# Binding a helical face of a response regulator receiver protein

This site poses a problem of mixed chemistry. An aromatic and aliphatic patch offers surface to bury, but it lies among charged and polar side chains that need partners or water. The target is a response regulator receiver protein from Desulfonatronovibrionaceae, and the binder is an 84-residue minibinder. The structures are computed, and every change in binding is a model's prediction rather than a measurement.

Target sequence: MTRDTFMHILMAGTKGDNKFWKAMGLLEELSAKRIAVTDKESLFQALSTIPGPVMVLVLSSCLSEKLTKEEILRIREDYEAEIIVAGKFSTWRDELSARTAGIACYILLPDEAPVLAEQTRHLLNTCRRRLDNQPGRLRGNNRTGRNVPFAS

Starting binder sequence: RRLVVDIELEGLDVPVTDSLSGVPPDVPIEVTVRIDPEEGRVDVPVRNVDDPDISGVIPIDLDRILGEPGLRIRRVTVTLEPDA

In silico complex, binder last:
Amino acid sequence: MTRDTFMHILMAGTKGDNKFWKAMGLLEELSAKRIAVTDKESLFQALSTIPGPVMVLVLSSCLSEKLTKEEILRIREDYEAEIIVAGKFSTWRDELSARTAGIACYILLPDEAPVLAEQTRHLLNTCRRRLDNQPGRLRGNNRTGRNVPFAS
Amino acid sequence: RRLVVDIELEGLDVPVTDSLSGVPPDVPIEVTVRIDPEEGRVDVPVRNVDDPDISGVIPIDLDRILGEPGLRIRRVTVTLEPDA
């Protein structure tokens, strides 16, 4: 078993969003544990139970609209999740607003469904590298002597 | 219209591409490019010139998108294409 078996993809979409859930099938090829939730309450419950500070959240646009900016910030900062929003948009304003709120990327379904797996893989790799670097970065333990953030 | 950001990187043959779709043809937009090579980040602020409430930033975090840190940015190209 590799460390990849501990990386989590949390898939959050409303019941009946068939295009979203069909697109989630594209994530089956990724080396990560996949967890599906269907509403805001189960989303936050899953966030609190997933071990580790770093994971990828794939969030349907329909469910994203039910989250406040404070809730998005909480997901990003308290749970340290990287967020992909996937679904339909009605306007460029909505996509621009979501990107400004700090999501990692926005995927238009179904047209951009092939990009979803690639983007999710890239975010998982980034999360894995951050996890790998954390064991080698301790307060007062700067053995590499390069590119280490200041310790508080 | 479709706002396309192409980022050419040293060591990659294919640019990293991001886009913003659905820009209406009659809407004047202002676009800028902010490159932070130390953070591996390209920010693309976008605003509607006639309606400043419609504005935002496309943040492109190359380390996040590629899963690899430290690739050098060679060129950033921003184009506005007709919708497909």

The binder's strands cover target Trp92, Leu96 and Arg99, while its helix and the following loop run past target His122, Thr126 and Arg129. Each trial alters the baseline, the best design so far. Substitutions are always in the binder.

## The Trp92 patch and the His122 helix

In trial 1, Leu20→Lys/Leu66→Glu gives a much poorer predicted binder. Leu20, in strand 2, lies against target Trp92, Glu95 and Leu96, and Leu66, in the helix, makes a backbone hydrogen bond with target His122. The variant has no reliable docking. Burying a lysine could be costly, but either substitution may be responsible.

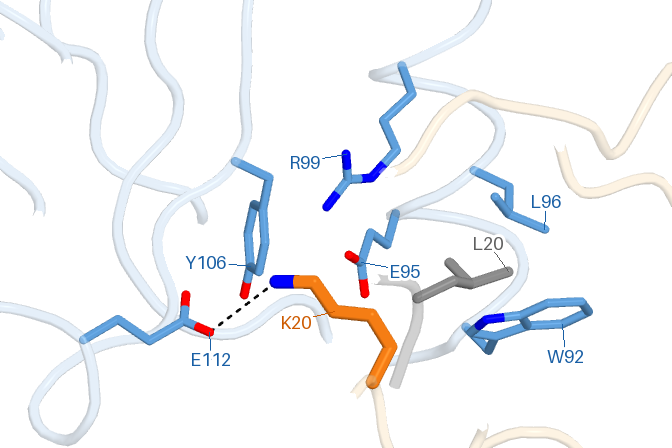
Leu20→Lys near target Trp92, Glu95 and Leu96, with the old side chain gray, the new one orange and target residues blue. The close-ups each come from a single predicted structure, whose polar contacts are dashed; the description keeps to bonds found in a majority of the models.

Pro24→Tyr/Gly67→Trp, trial 2, is predicted to bind far more weakly. Both are loop positions: Pro24 rests on target Trp92, and Gly67 forms a backbone hydrogen bond with target Arg129. The model cannot place the variant with confidence. Proline and glycine favor particular backbone shapes, which large aromatics may not preserve.

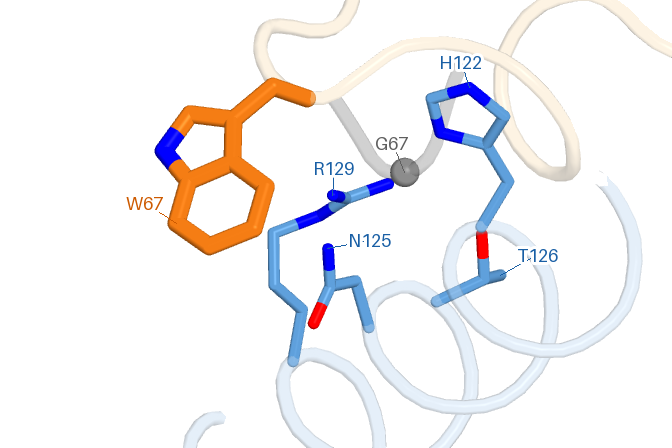
Gly67→Trp, overlaid on the earlier pose, near target His122, Thr126 and Arg129.

Trial 3, Val46→Met, leaves predicted binding essentially unchanged. This strand 4 valine touches target Leu96, and the longer methionine also reaches Trp92. However, the pose shifts, and binder Arg64 and Ile65 lose contacts with target Ala104, Leu123 and His122. Gain and loss may cancel, and the baseline stays.

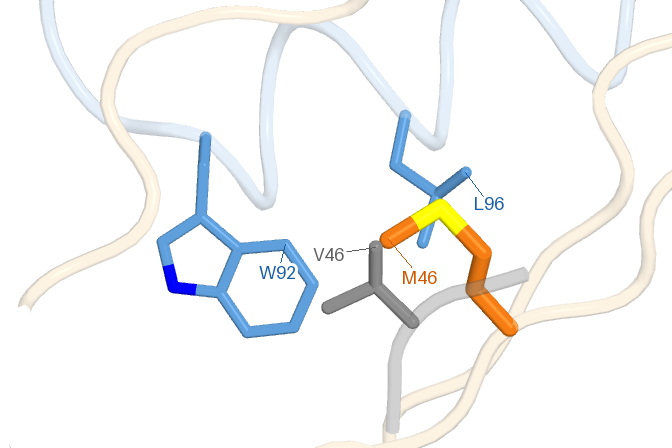
Val46→Met beside target Trp92 and Leu96.

With Ile65→Gln, trial 4 yields a much better predicted binder. This helix position keeps its backbone hydrogen bond with target His122 and adds one with Gln119. An amide plausibly suits these polar surroundings better than a branched hydrocarbon. The variant becomes the baseline.

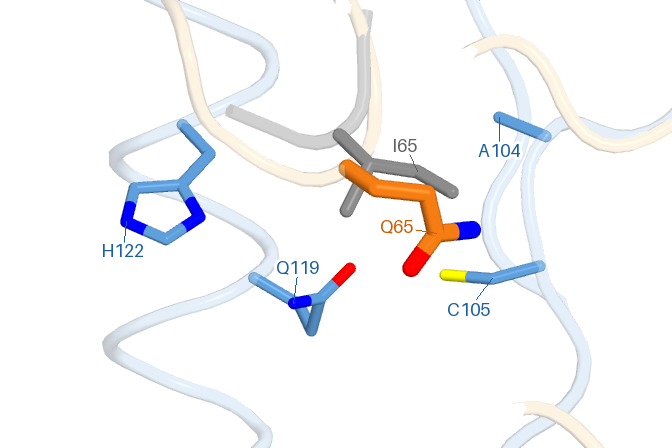
Ile65→Gln near target Gln119 and His122.

Trial 5 brings Leu20→Arg/Pro69→Phe and is predicted to bind much more weakly. The leucine's packing on the target's Trp92 patch and the loop proline's contact with target Arg129 give way to an uncertain docking. Charge at position 20 is again a suspect, though again it has not come alone.

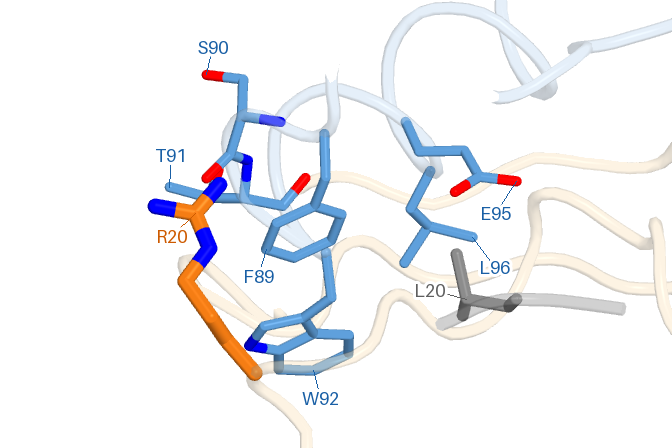
Leu20→Arg, overlaid on the earlier pose, near target Trp92, Glu95 and Leu96.

## A binder loop, Arg99 and the binder's helix

Val14→Arg makes no appreciable difference to predicted binding in trial 6. Neither side chain at this loop position touches the target consistently, so the new charge presumably faces water. Valine stays.

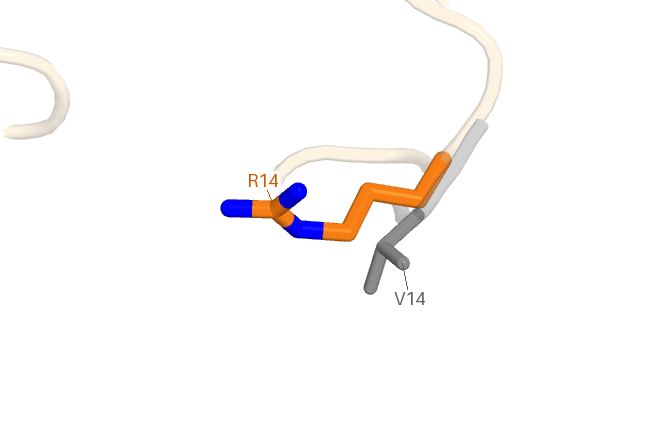
Val14→Arg, with no target residue near enough to draw.

In trial 7, Asp18→Gln/Ser55→Met is predicted to bind about as well as the baseline. In strand 2, the aspartate's salt bridge with target Arg99 becomes a hydrogen bond from glutamine. In strand 5, methionine only grazes target Leu96, as serine did, and binder Asn48 loses contact with target Trp92. A neutral partner for Arg99 seems acceptable in this pairing, but neither substitution is kept.

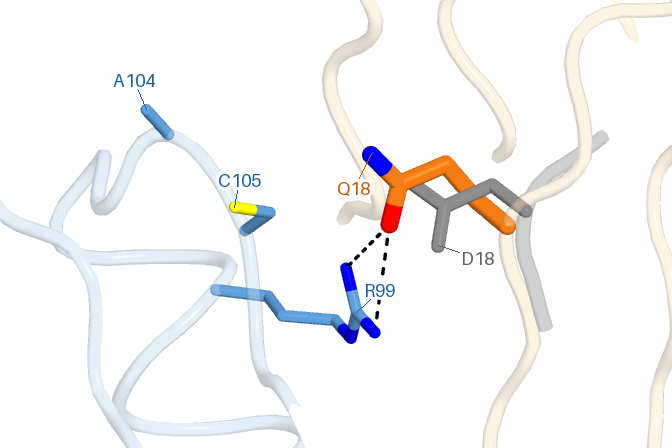
Asp18→Gln near target Arg99, Ala104 and Cys105.

Trial 8, Leu66→Phe, is a poorer predicted binder. In this baseline the leucine merely brushes target His122, and phenylalanine finds no steady contact. Nearby, binder Asp63 loses its backbone hydrogen bond with target Thr126, and binder Arg64 leaves target Leu123. Leucine may therefore help position the binder's helix.

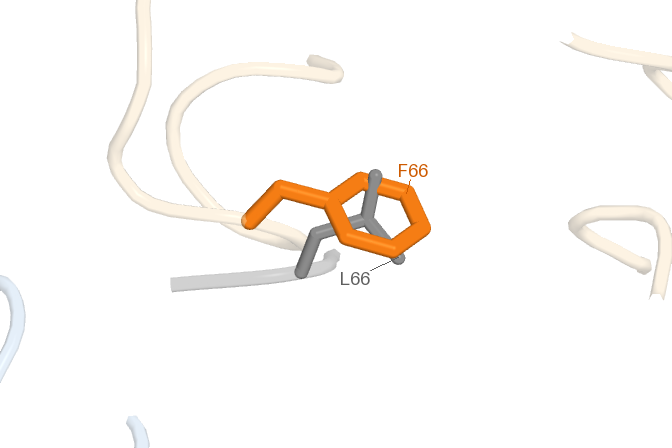
Leu66→Phe, with the old binder overlaid on the new pose and no target residue near enough to draw.

Val46→Ile/Leu66→Asn, in trial 9, is predicted to bind far more weakly. Isoleucine still meets target Leu96, while asparagine loses the slight contact with His122. The pose moves, separating binder Leu20, Ile58 and Asp63 from target Trp92, Arg99 and Thr126, respectively. Every replacement of Leu66 so far accompanies a decline, although the isoleucine could contribute here.

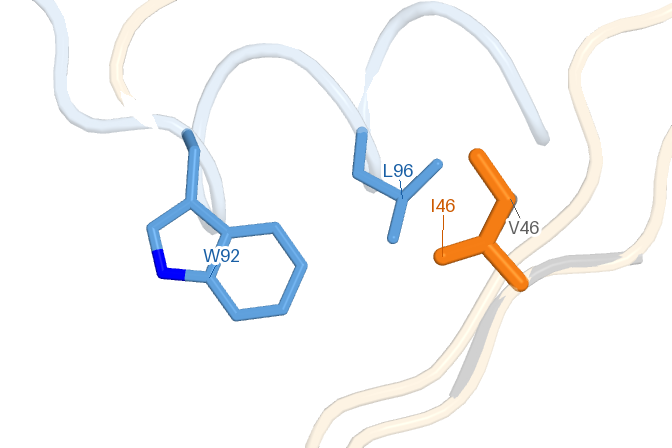
Val46→Ile near target Trp92 and Leu96, with the old binder overlaid on the new pose.

## The strands around Trp92 and Glu95

Trial 10 combines Pro24→Glu/Gly56→Asn and produces a much poorer predicted binder. Pro24 sat on target Trp92, and Gly56, in strand 5, lightly touched target Leu96 and Thr100. No dependable pose emerges. Losing the proline may again matter, or there may be no room for a side chain at position 56.

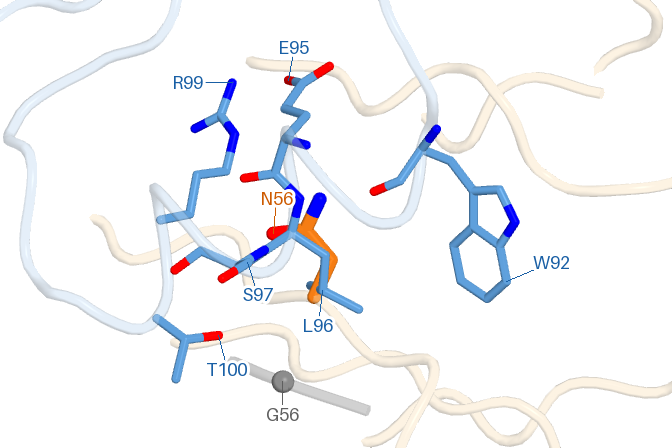
Gly56→Asn, overlaid on the earlier pose, near target Leu96, Arg99 and Thr100.

Asp18→Glu/Leu20→Ile is predicted to bind much more weakly in trial 11. Glutamate retains the salt bridge with target Arg99, and isoleucine keeps the leucine's partners while also reaching Arg99. Elsewhere, binder Ser21 leaves target Phe89, and binder Asp63 loses its salt bridge with target Arg129. The local contacts do not explain so large a drop. If position 20 is responsible, it needs leucine's shape as well as its hydrophobicity.

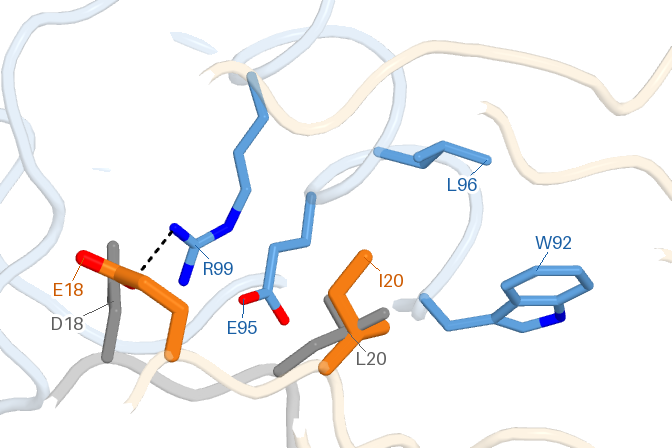
Asp18→Glu/Leu20→Ile near target Trp92, Glu95, Leu96 and Arg99.

In trial 12, Ser21→Thr/Ile29→Leu is predicted to bind more tightly. Position 21, in strand 2, trades packing against target Phe89 for side-chain and backbone hydrogen bonding with target Glu95, whose carboxylate is a natural partner for a hydroxyl. Leu29, in strand 3, still touches target Trp92, and binder Val27 now joins it. Either effect could account for the gain, and both substitutions enter the baseline.

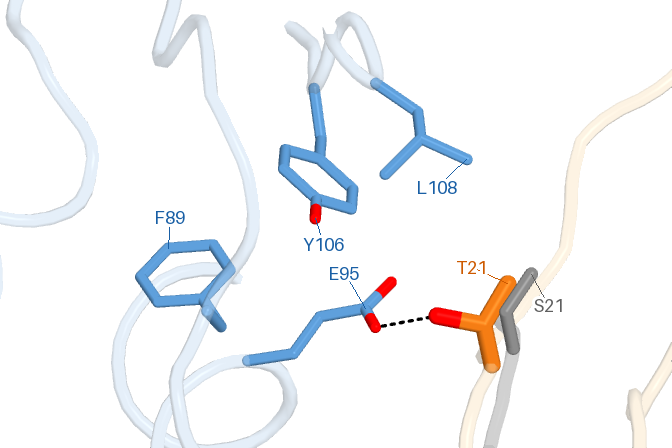
Ser21→Thr near target Phe89, Glu95 and Tyr106.

Trial 13, Ile54→Val, is neither a better nor a poorer predicted binder. The smaller loop residue still lies against target Trp92 and Arg93, so the extra carbon appears dispensable. The baseline keeps isoleucine.

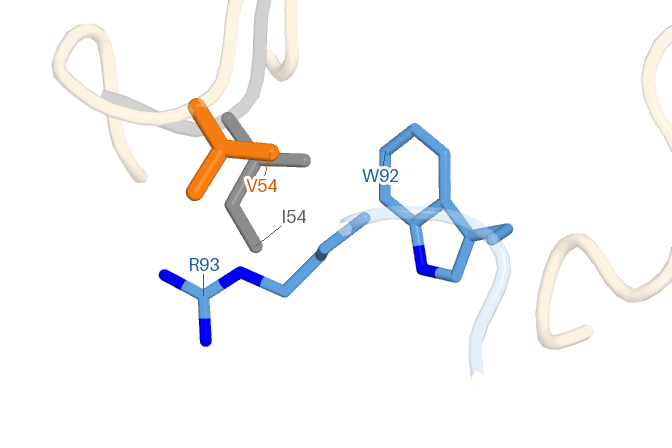
Ile54→Val beside target Trp92 and Arg93.

## The Arg129 and Arg130 region and the rim of Trp92

Asn48→Asp/Asp63→Ala makes trial 14 a far poorer predicted binder. Asn48, in strand 4, contacted target Trp92. Asp63, in the helix, packed and hydrogen-bonded with target Thr126 and formed salt bridges with Arg129 and Arg130. Neither replacement holds a steady contact. The pose shifts, and new backbone hydrogen bonds from binder Arg64 and Leu66 to those arginines come with losses at binder Thr21, Ile58 and Asp61.

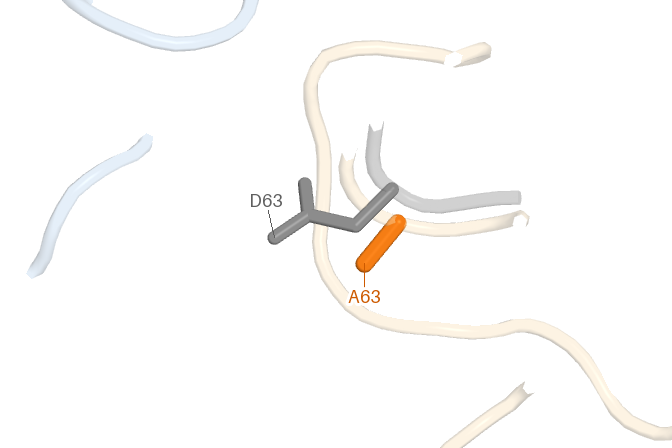
Asp63→Ala, with the old binder overlaid on the new pose and no target residue near enough to draw.

Trial 15, Val23→Ile/Asp63→Ala, is predicted to bind far more weakly. Isoleucine in strand 2 preserves the valine's contact with target Trp92, but alanine again gives up the aspartate's network. As the pose moves, binder Asp61 loses its salt bridge with target Arg130, and binder Arg64 leaves target Leu123. The substitution shared with trial 14 suggests that these arginines need a carboxylate at position 63.

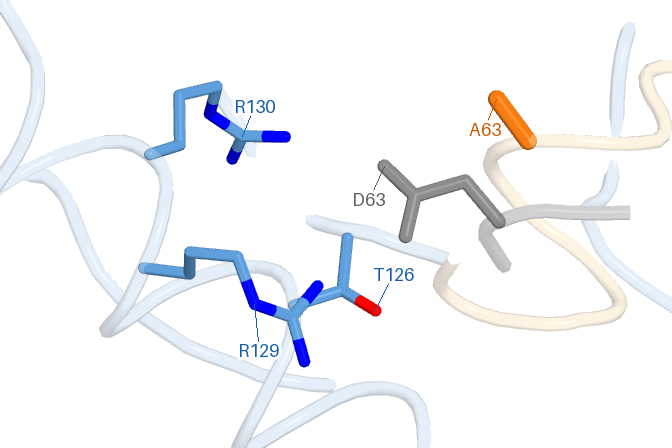
Asp63→Ala near target Thr126, Arg129 and Arg130.

With Val14→Arg/Val23→Ile, trial 16 is level with the baseline in predicted binding, and neither change is kept. Position 14 still has no steady partner, and Ile23 meets target Trp92 as valine did. Isoleucine thus seems tolerated, which strengthens the case against Asp63→Ala.

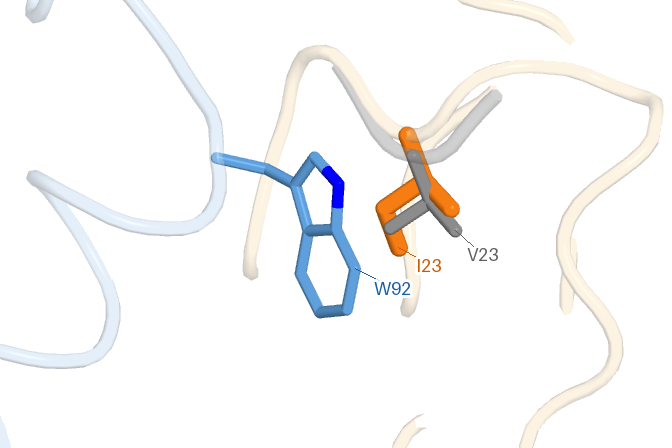
Val23→Ile beside target Trp92.

Val23→Ile/Arg34→Pro, trial 17, is a much poorer predicted binder. Ile23 remains on target Trp92, and position 34 has no steady target contact before or after. Yet binder Val46, Asp61 and Asp63 lose interactions with target Leu96, Arg130 and Thr126, respectively. Proline lacks a backbone NH and probably distorts strand 3, disturbing the interface through the fold.

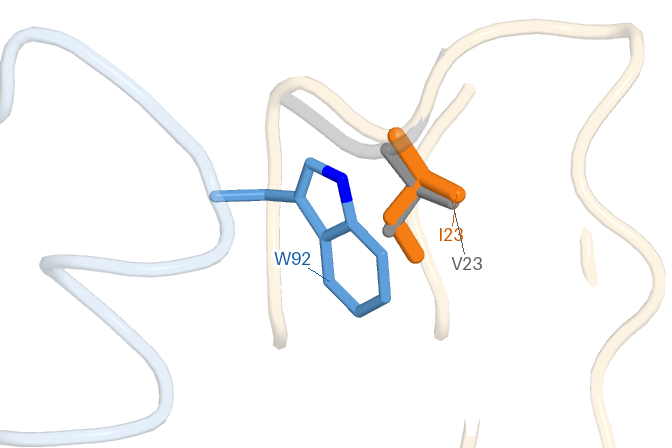
Val23→Ile beside target Trp92, with the old binder overlaid on the new pose.

## The assembled interface

The best design is that of trial 12, carrying Ser21→Thr/Ile29→Leu/Ile65→Gln. It has a confidently modelled interface and is predicted to bind far more tightly than the start.

Final binder sequence: RRLVVDIELEGLDVPVTDSLTGVPPDVPLEVTVRIDPEEGRVDVPVRNVDDPDISGVIPIDLDRQLGEPGLRIRRVTVTLEPDA

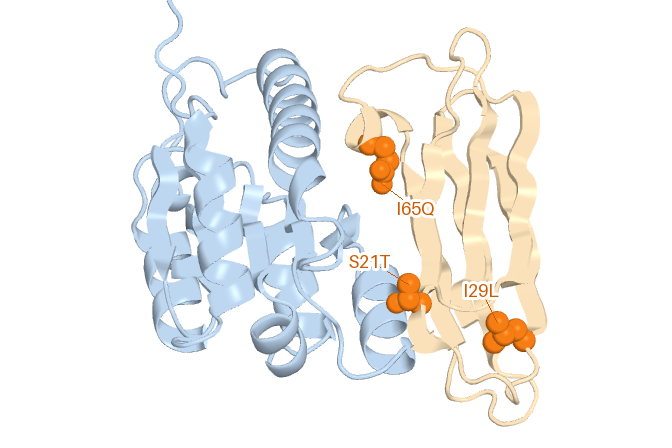
The final complex, with the target pale blue, the binder pale orange and side chains that differ from the start as orange spheres.

The predictions favor a largely aliphatic cover for target Trp92 and Leu96, built from binder Leu20, Val23, Pro24, Val27, Leu29, Val46 and Ile54, with some latitude at 23, 46 and 54. Around it they favor polar partners: Thr21 for target Glu95, an acid or amide at 18 for target Arg99, and Asp61 and Asp63 for target Arg130, with Asp63 also serving Thr126 and Arg129. Gln65 beside target His122 gives the clearest predicted gain, although its bond with Gln119 is not evident in the final model.

The predictions argue against replacing Leu66, removing the acid at 63 or putting proline into strand 3. Changes to Leu20, Pro24, Gly56, Gly67 and Pro69 also look risky, though each was tried only alongside another substitution.